The target is dehydrogenase/reductase SDR family member 11 from Eubrachyura, the true crabs, or possibly one domain of it.

Target sequence: MKCDLTKDDQVLDMFARIKQDLGGVDVCINNAGMSVVKSLLEGTPEDWRKILDLNVVALCLCTREAVASMKERGVDGHIIHINSINGHCIPPQPVSHFYTGTKHMVTALTEALRQELRQANSNIKISAISPGLVETEFLMRAGRTPEAARQMYQEMPSLQADDVTDSLIHALSAPPHVQVHDIIVRPAKSVN

The binder is a 63-residue miniprotein, starting from: MKKKISEIDKEELREFIKELFKEADEARKKGDKEDVPPDQLEKNPNDIRFILINFFSDDFDFF

Predicted starting complex, target first:
């Protein structure tokens, strides 16, 4: 289902189509995110707004609509935020710093939603998965050849995609009385 | 009666989640190649309605 997540009306139309075609949402996995390769001092408001729109605004909007669907249908659903270790620490590379700021917002918004759901006496769960470096993501870095990407992974400790999957399974499989709040998962040898 | 999320067989859920993220990566690559937003993924295994919110891959130069 095509949707530009930076366009609020397209996000709302997508959830309306999901309601019509599927009847709603029971599990929402917020996996969207972006960055730019610029320091805070080299960044632009245009880039910053786009990153905020995707990493924060779209995440909030999709979460709000998913929760509304779950509440409307009386479903004990689950919201998952794919966050980052950069929601919990600040790496030394300046090019990562604005992205890191948005991931810290996701950390705060995860706890905020937890509190609001409890205040509403909802059984809907909220969890974040906060991985460190994942090998598949590096293969997708701008313009790198497969050989250069492969060499860089050999030089930097990384997770595999299956490691993130295992964390997600743990959160989803928890019994009804247990809510996994956040799973910070790093390569064992990672300095960060 | 609808099956609870926690009652899905873990190995079945693992294979489903692995395939879901694989499809998300393929949708992202197709969107990048065609210069359009990637498809958002909705799935309904065991009558449990999943949506994966997907976009262009992150460009990570962290640490």
């Amino acid at each position: 289902m095509k949707c530009d997540l930076t366009k609020d009306d397209q996000v709302l139309d997508m959830f309306a189509r999901i309601k019509q075609d599927l009847g709603g949402v029971d599990v929402c996995i917020n996996n969207a995110g972006m960055s730019v390769v610029k320091s805070l001092l080299e960044g632009t408001p245009e880039d910053w707004r786009k990153i905020l729109d995707l990493n924060v605004v779209a995440l909030c909007l999709c979460t709000r609509e998913a929760v509304a669907s779950m509440k409307e249908r009386g479903v004990d659903g689950h919201i998952i935020h794919i966050n980052s270790i950069n929601g919990h620490c600040i790496p030394p590379q300046p090019v990562s710093h604005f992205y890191t700021g948005t991931k810290h917002m996701v950390t705060a918004l995860t706890e905020a939603l937890r509190q609001e759901l409890r205040q509403a006496n909802s059984n809907i769960k909220i969890s974040a998965i906060s991985p460190g470096l994942v090998e598949t993501e590096f293969l997708m870095r701008a313009g790198r050849t497969p050989e250069a990407a492969r060499q860089m992974y050999q030089e930097m400790p990384s997770l595999q995609a299956d490691d993130v999957t295992d964390s997600l399974i743990h959160a989803l499989s928890a019994p009804p009385h247990v809510q996994v709040h956040d799973i910070i998962v790093r390569p064992a040898k990672s300095v960060n | 009666m609808k099956k609870k999320i926690s009652e899905i067989d873990k190995e079945e859920l693992r294979e489903f989640i692995k395939e879901l993220f694989k499809e998300a990566d393929e949708a992202r690559k197709k969107g990048d190649k065609e210069d359009v937003p990637p498809d958002q993924l909705e799935k309904n295994p065991n009558d449990i309605r999943f949506i994966l919110i997907n976009f262009f891959s992150d460009d990570f130069d962290f640490f």

The site centres on the target's strand from Val27 to Asn30, flanked by helices carrying Ile18 and Leu22 on one side and Thr165 to Leu172 on the other. The binder pairs its second strand with the target's, lays a helix alongside, and extends its tail toward the target's Leu133 and Arg141. All structures and effects on binding here are computational predictions, not measurements.

The binder's Asp59 forms a salt bridge with the target's Arg141. Could phenylalanine in its place boost affinity?

Result: No, predicted binding drops sharply, and the starting design remains the running best. The mutant cannot be placed reliably on the target. Losing the charge pair is a plausible cause.

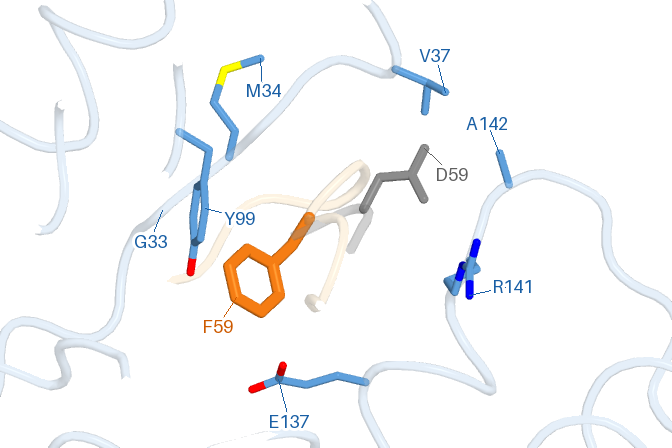
Phenylalanine in place of Asp59, laid onto the earlier pose near the target's Tyr99, Glu137 and Arg141, with the old side chain gray, the new one orange and target residues blue. Here and below, any dashes link polar atoms that lie close in one sampled model; the description keeps to bonds found in a majority of the models.

The binder's Lys2 pairs with the target's Asp26, Ser6 grazes the stretch around Pro175, Phe55 rests on Ala32, and Phe56 has no steady partner. Where does a mutant with arginines in place of Lys2 and Ser6, asparagine in place of Phe55 and leucine in place of Phe56 stand?

Result: Behind the running best in predicted binding. Arg2 keeps the salt bridge, Arg6 meets the target's Pro175 and Pro176, and Asn55 adds Leu54 and a hydrogen bond to Gly33. These gains leave the decline unexplained.

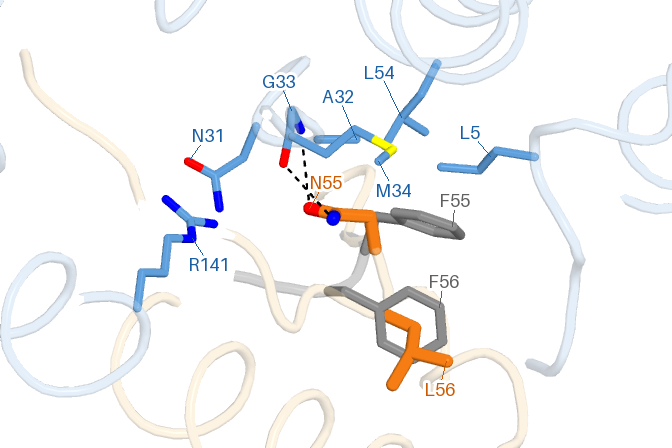
Asparagine and leucine in place of Phe55 and Phe56, near the target's Ala32, Gly33 and Leu54.

We need a binder at least as good as the running best. Does serine in place of Phe62, which brushes the target's Gly132 and Leu133, clear that bar?

Result: It about matches it in predicted binding, and is not kept. Serine only skims the target's Leu133 and Phe138, so the ring probably contributes little.

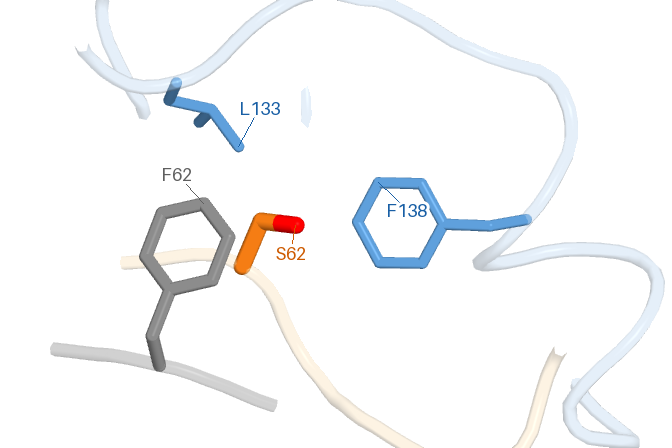
Serine in place of Phe62, with the old binder laid onto the new pose, near the target's Leu133 and Phe138.

Could glutamine in place of Glu34, a helix residue without steady target contact, strengthen binding?

Result: No, binding likely stays level, and Glu34 stays. Glutamine also finds no partner, which may be why the charge hardly matters.

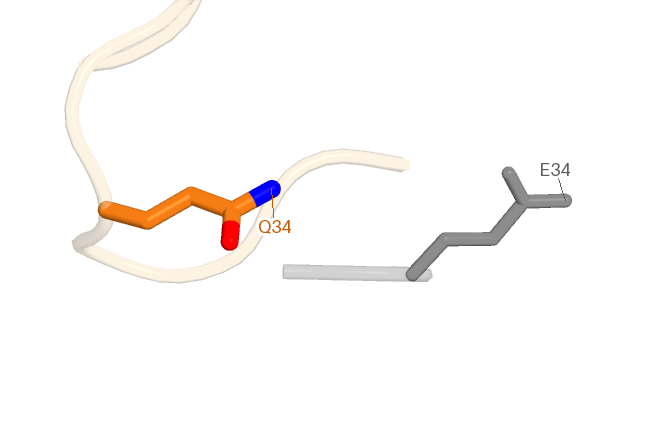
Glutamine in place of Glu34, with the old binder laid onto the new pose and no target residue near enough to draw.

The binder's Arg14 pairs with the target's Asp166, Ile17 lies against Thr165, Leu168 and Ile169, Leu20 grazes Ile29, and Leu52 covers Ile29 and Asn31. How does a mutant rank with glutamine in place of Arg14, leucine in place of Ile17, isoleucine in place of Leu20 and histidine in place of Leu52?

Result: Far behind the running best in predicted binding, with no trustworthy pose. Removing a salt bridge and disturbing hydrophobic packing could both contribute.

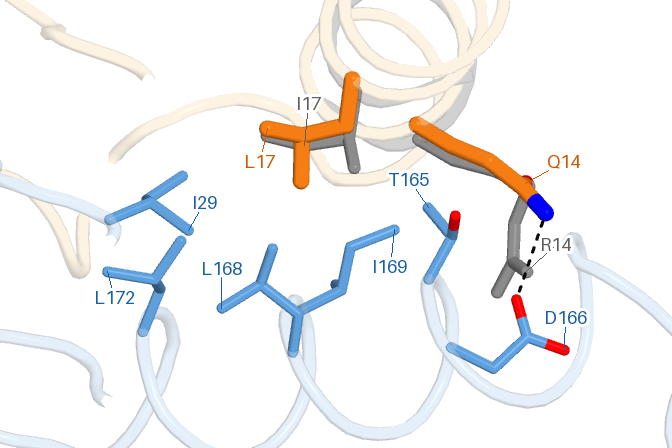
Glutamine and leucine in place of Arg14 and Ile17, near the target's Asp166, Leu168 and Ile169.

The binder's Leu13 touches the target's Ile169 and Leu172, Asp47 skims Asp26, Ile53 fits against Leu5 and Cys62, and Phe63 meets Leu133. Can a mutant with isoleucine in place of Leu13, glutamate in place of Asp47 and glutamines in place of Ile53 and Phe63 hold its own?

Result: No, its predicted binding falls far short, and its position is uncertain. The polar glutamines may suit those greasy contacts poorly, but no substitution can be singled out.

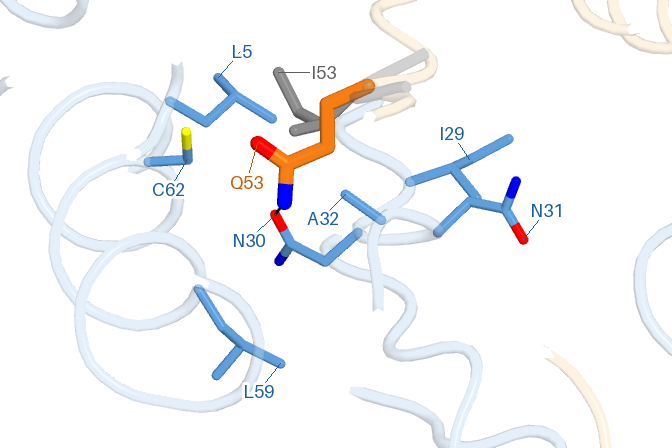
Glutamine in place of Ile53, near the target's Leu5, Ile29 and Cys62.

Ile17 again lies on the target's helix. The binder's Asp39 grazes the target's Met1 and Lys2, Arg49 makes backbone hydrogen bonds with Asp26 and Val27 and a salt bridge with Asp26, and Asp61 pairs with Arg144. Could valine in place of Ile17, proline in place of Arg49 and serines in place of Asp39 and Asp61 help?

Result: No, they likely reduce binding. The pose shifts, Val17 retains only the target's Ile169, and the salt bridges from positions 49 and 61 vanish. Proline lacks a backbone NH, which probably helps undo the strand pairing there.

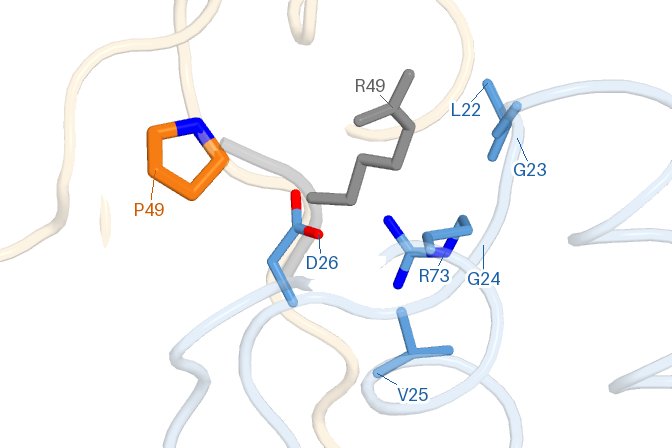
Proline in place of Arg49, near the target's Leu22, Asp26 and Arg73.

Besides touching the target's Leu5 and Cys62, the binder's Ile53 makes backbone hydrogen bonds with Ile29, Asn31 and Ala32. Where does tyrosine in its place leave us?

Result: Far behind the running best in predicted binding. Tyrosine still reaches Leu5 and Cys62, but of those backbone bonds only the one to Ala32 survives. The bulky ring probably pries the strands apart.

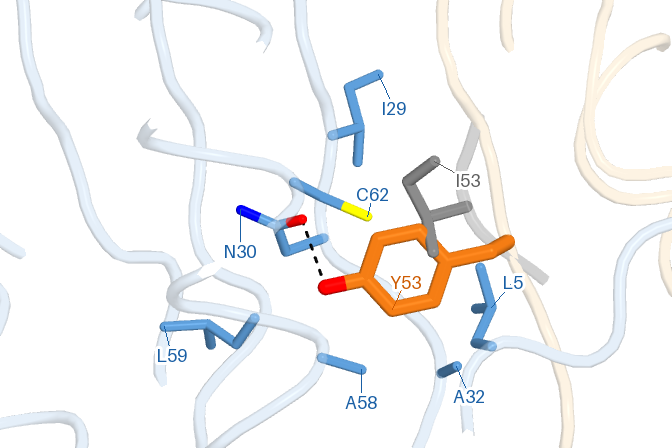
Tyrosine in place of Ile53, near the target's Leu5, Asn30 and Cys62.

The binder's Phe50 sits on the target's Val27, and Ile51 on Met14, Ile18, Val25 and Cys28. Do tryptophan in place of Phe50 and leucine in place of Ile51 at least equal the running best?

Result: No, predicted binding falls short. Trp50 adds the target's Leu172, and Leu51 trades Met14 and Cys28 for Phe15. The pose shifts and the binder's Gln40 loses its backbone bond to the target's Met1, suggesting that the new shapes fit less well.

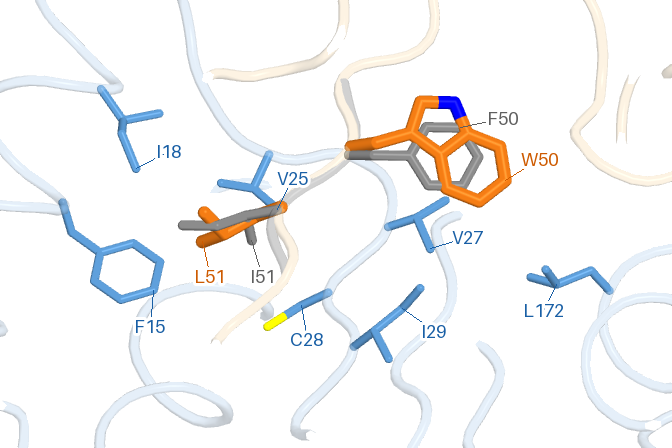
Tryptophan and leucine in place of Phe50 and Ile51, near the target's Phe15, Val27 and Leu172.

Could arginine in place of Glu42, which leans on the target's Met1 and Leu22, raise affinity?

Result: No, predicted binding holds level, so it is not adopted. Arginine keeps those contacts and adds Ile18. These partners are uncharged, which may explain the indifference to charge reversal.

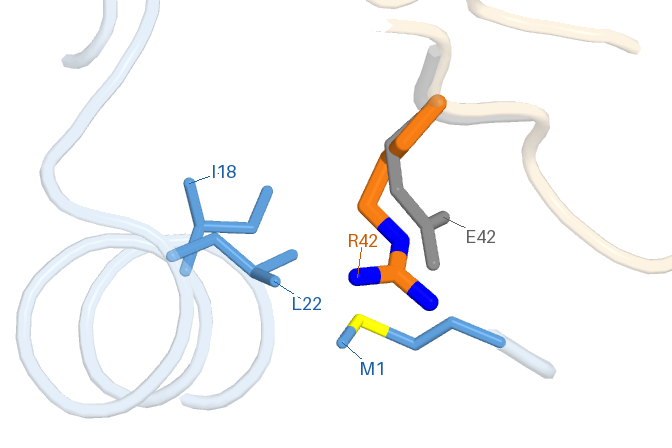
Arginine in place of Glu42, near the target's Met1, Ile18 and Leu22.

The binder's Lys10 touches the target's Ser173 and Phe63 touches Leu133, while Arg28 and Phe56 lack steady partners. How does a mutant fare with leucine in place of Lys10, phenylalanine in place of Arg28, histidine in place of Phe56 and tryptophan in place of Phe63?

Result: It trails far behind in predicted binding. Phe28 and Trp63 both reach the target's Phe138, but the binder's Gln40 lets go of Met1, Leu5 and Met14, and its Lys33 approaches the like-charged Arg141. Those costs may outweigh the added packing.

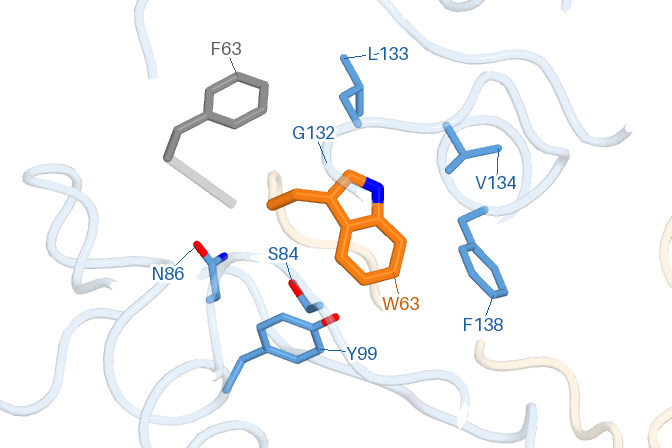
Tryptophan in place of Phe63, with the old binder laid onto the new pose, near the target's Leu133 and Phe138.

Ile53 still meets the target's Leu5 and Cys62, and Phe55 its Ala32, while the binder's Phe60 and Phe62 make only glancing contact. Does a mutant with threonine in place of Ile53, histidine in place of Phe55, valine in place of Phe60 and glutamine in place of Phe62 meet the standard?

Result: Yes, it surpasses it in predicted binding and becomes the running best. Thr53 hydrogen-bonds to the target's backbone at Ile29, Asn31 and Ala32. His55 adds the target's Met34 and Leu54, Val60 meets Ser35 and Ser96, and Gln62 rests on Leu133. Threonine's compact, strand-friendly shape and its hydroxyl plausibly help, though the credit belongs to the set.

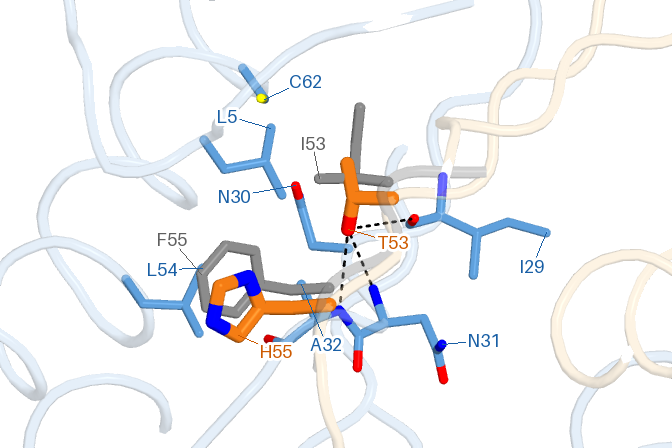
Threonine and histidine in place of Ile53 and Phe55, near the target's Asn31, Ala32 and Leu54.

The binder's Ile17 still contacts the target's Thr165, Leu168 and Ile169, and Arg49 still pairs with Asp26. Could methionine in place of Ile17 and lysine in place of Arg49 improve matters?

Result: No, binding likely weakens, and both are dropped. The pose shifts, and Met17 touches the target's Ile29 and Leu168 only. Lys49 preserves strand pairing but loses the salt bridge and the hydrogen bond to Leu22, so positive charge alone seems insufficient.

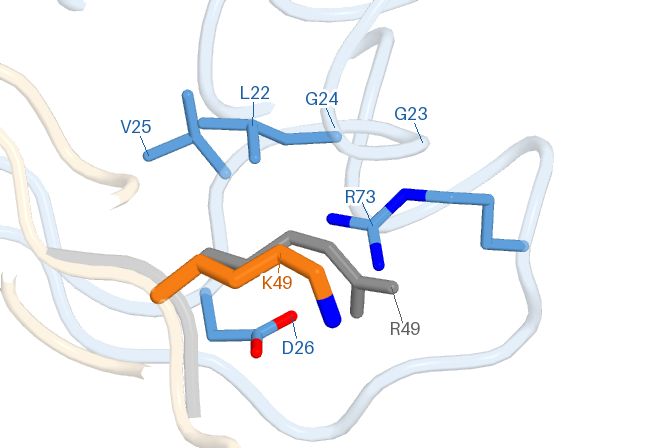
Lysine in place of Arg49, near the target's Leu22, Asp26 and Arg73.

The binder's Ile51 now touches the target's Ile18 and Val25. Where does valine in its place stand?

Result: Ahead in predicted binding, making it the running best. Valine gives up Ile18 but keeps Val25 and the backbone bonds to Val27 and Ile29. The contacts do not explain the gain, though a smaller branched residue may seat more easily.

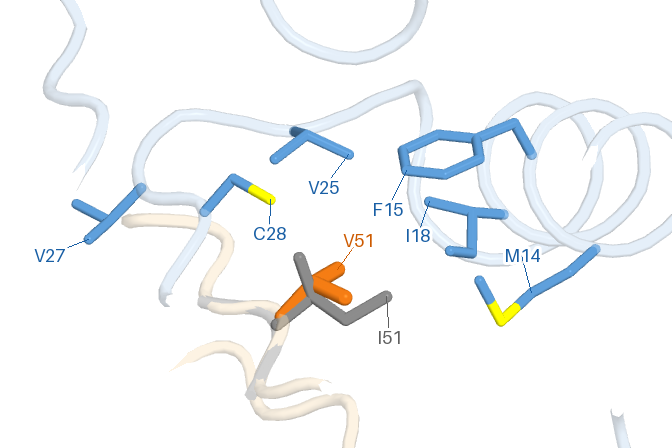
Valine in place of Ile51, near the target's Ile18, Val25 and Val27.

The binder's Glu42 rests on the target's Leu22, and Lys43 has no steady contact. Do alanine in place of Glu42 and arginine in place of Lys43 clear the bar?

Result: Yes, they exceed it in predicted binding, and both are kept. Ala42 meets the target's Ile18, while Arg43 grazes Leu22 and the binder's Asn44 settles against it. Alanine may let this segment nestle closer, but it is not tested alone.

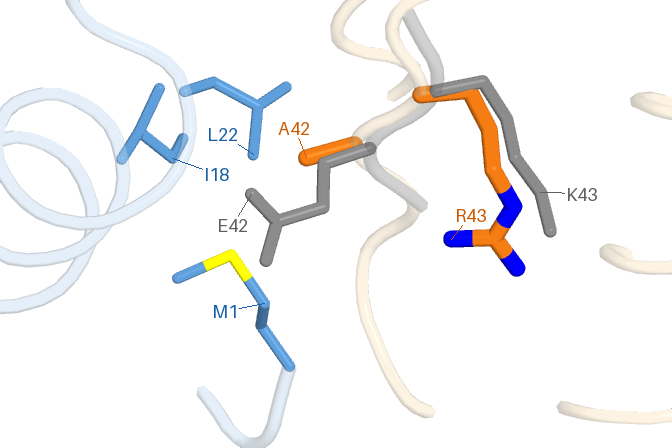
Alanine and arginine in place of Glu42 and Lys43, near the target's Ile18 and Leu22.

This mutant is the overall best, carrying Ala42, Arg43, Val51, Thr53, His55, Val60 and Gln62. Its modelled interface is confident, and its predicted binding is far better than the starting design's.

Final sequence: MKKKISEIDKEELREFIKELFKEADEARKKGDKEDVPPDQLARNPNDIRFVLTNHFSDDVDQF

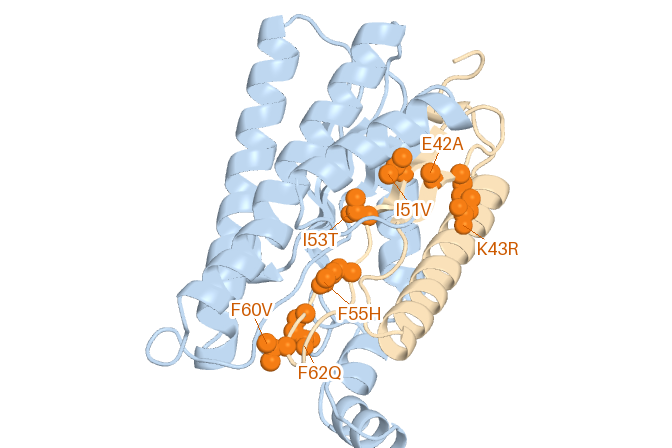
The final complex, with the target pale blue, the binder pale orange and side chains that differ from the start as orange spheres.

What does this target want? The predictions favor unbroken pairing of binder residues 49 to 53 with the target's Asp26 to Ala32. That strand does best with arginine at 49, facing Asp26, hydrophobic residues at 50 and 52, and small branched ones at 51 and 53. On the binder's helix, the favored design keeps Leu13, Ile17 and Phe21 against the target's Leu168, Ile169 and Leu172, and Arg14 opposite Asp166. Its Gln40 holds the target's N-terminus, and its tail hydrogen-bonds to Ser84 and Tyr99, with Phe63 packed on Ile82, Pro131 and Val134.

The predictions argue against a large ring at binder position 53, and against phenylalanine in place of Asp59, although the binder's Asp32 is what pairs with the target's Arg141 in the final model. Replacing Ile17 or Arg49 also looks risky, though those substitutions appear only in combinations.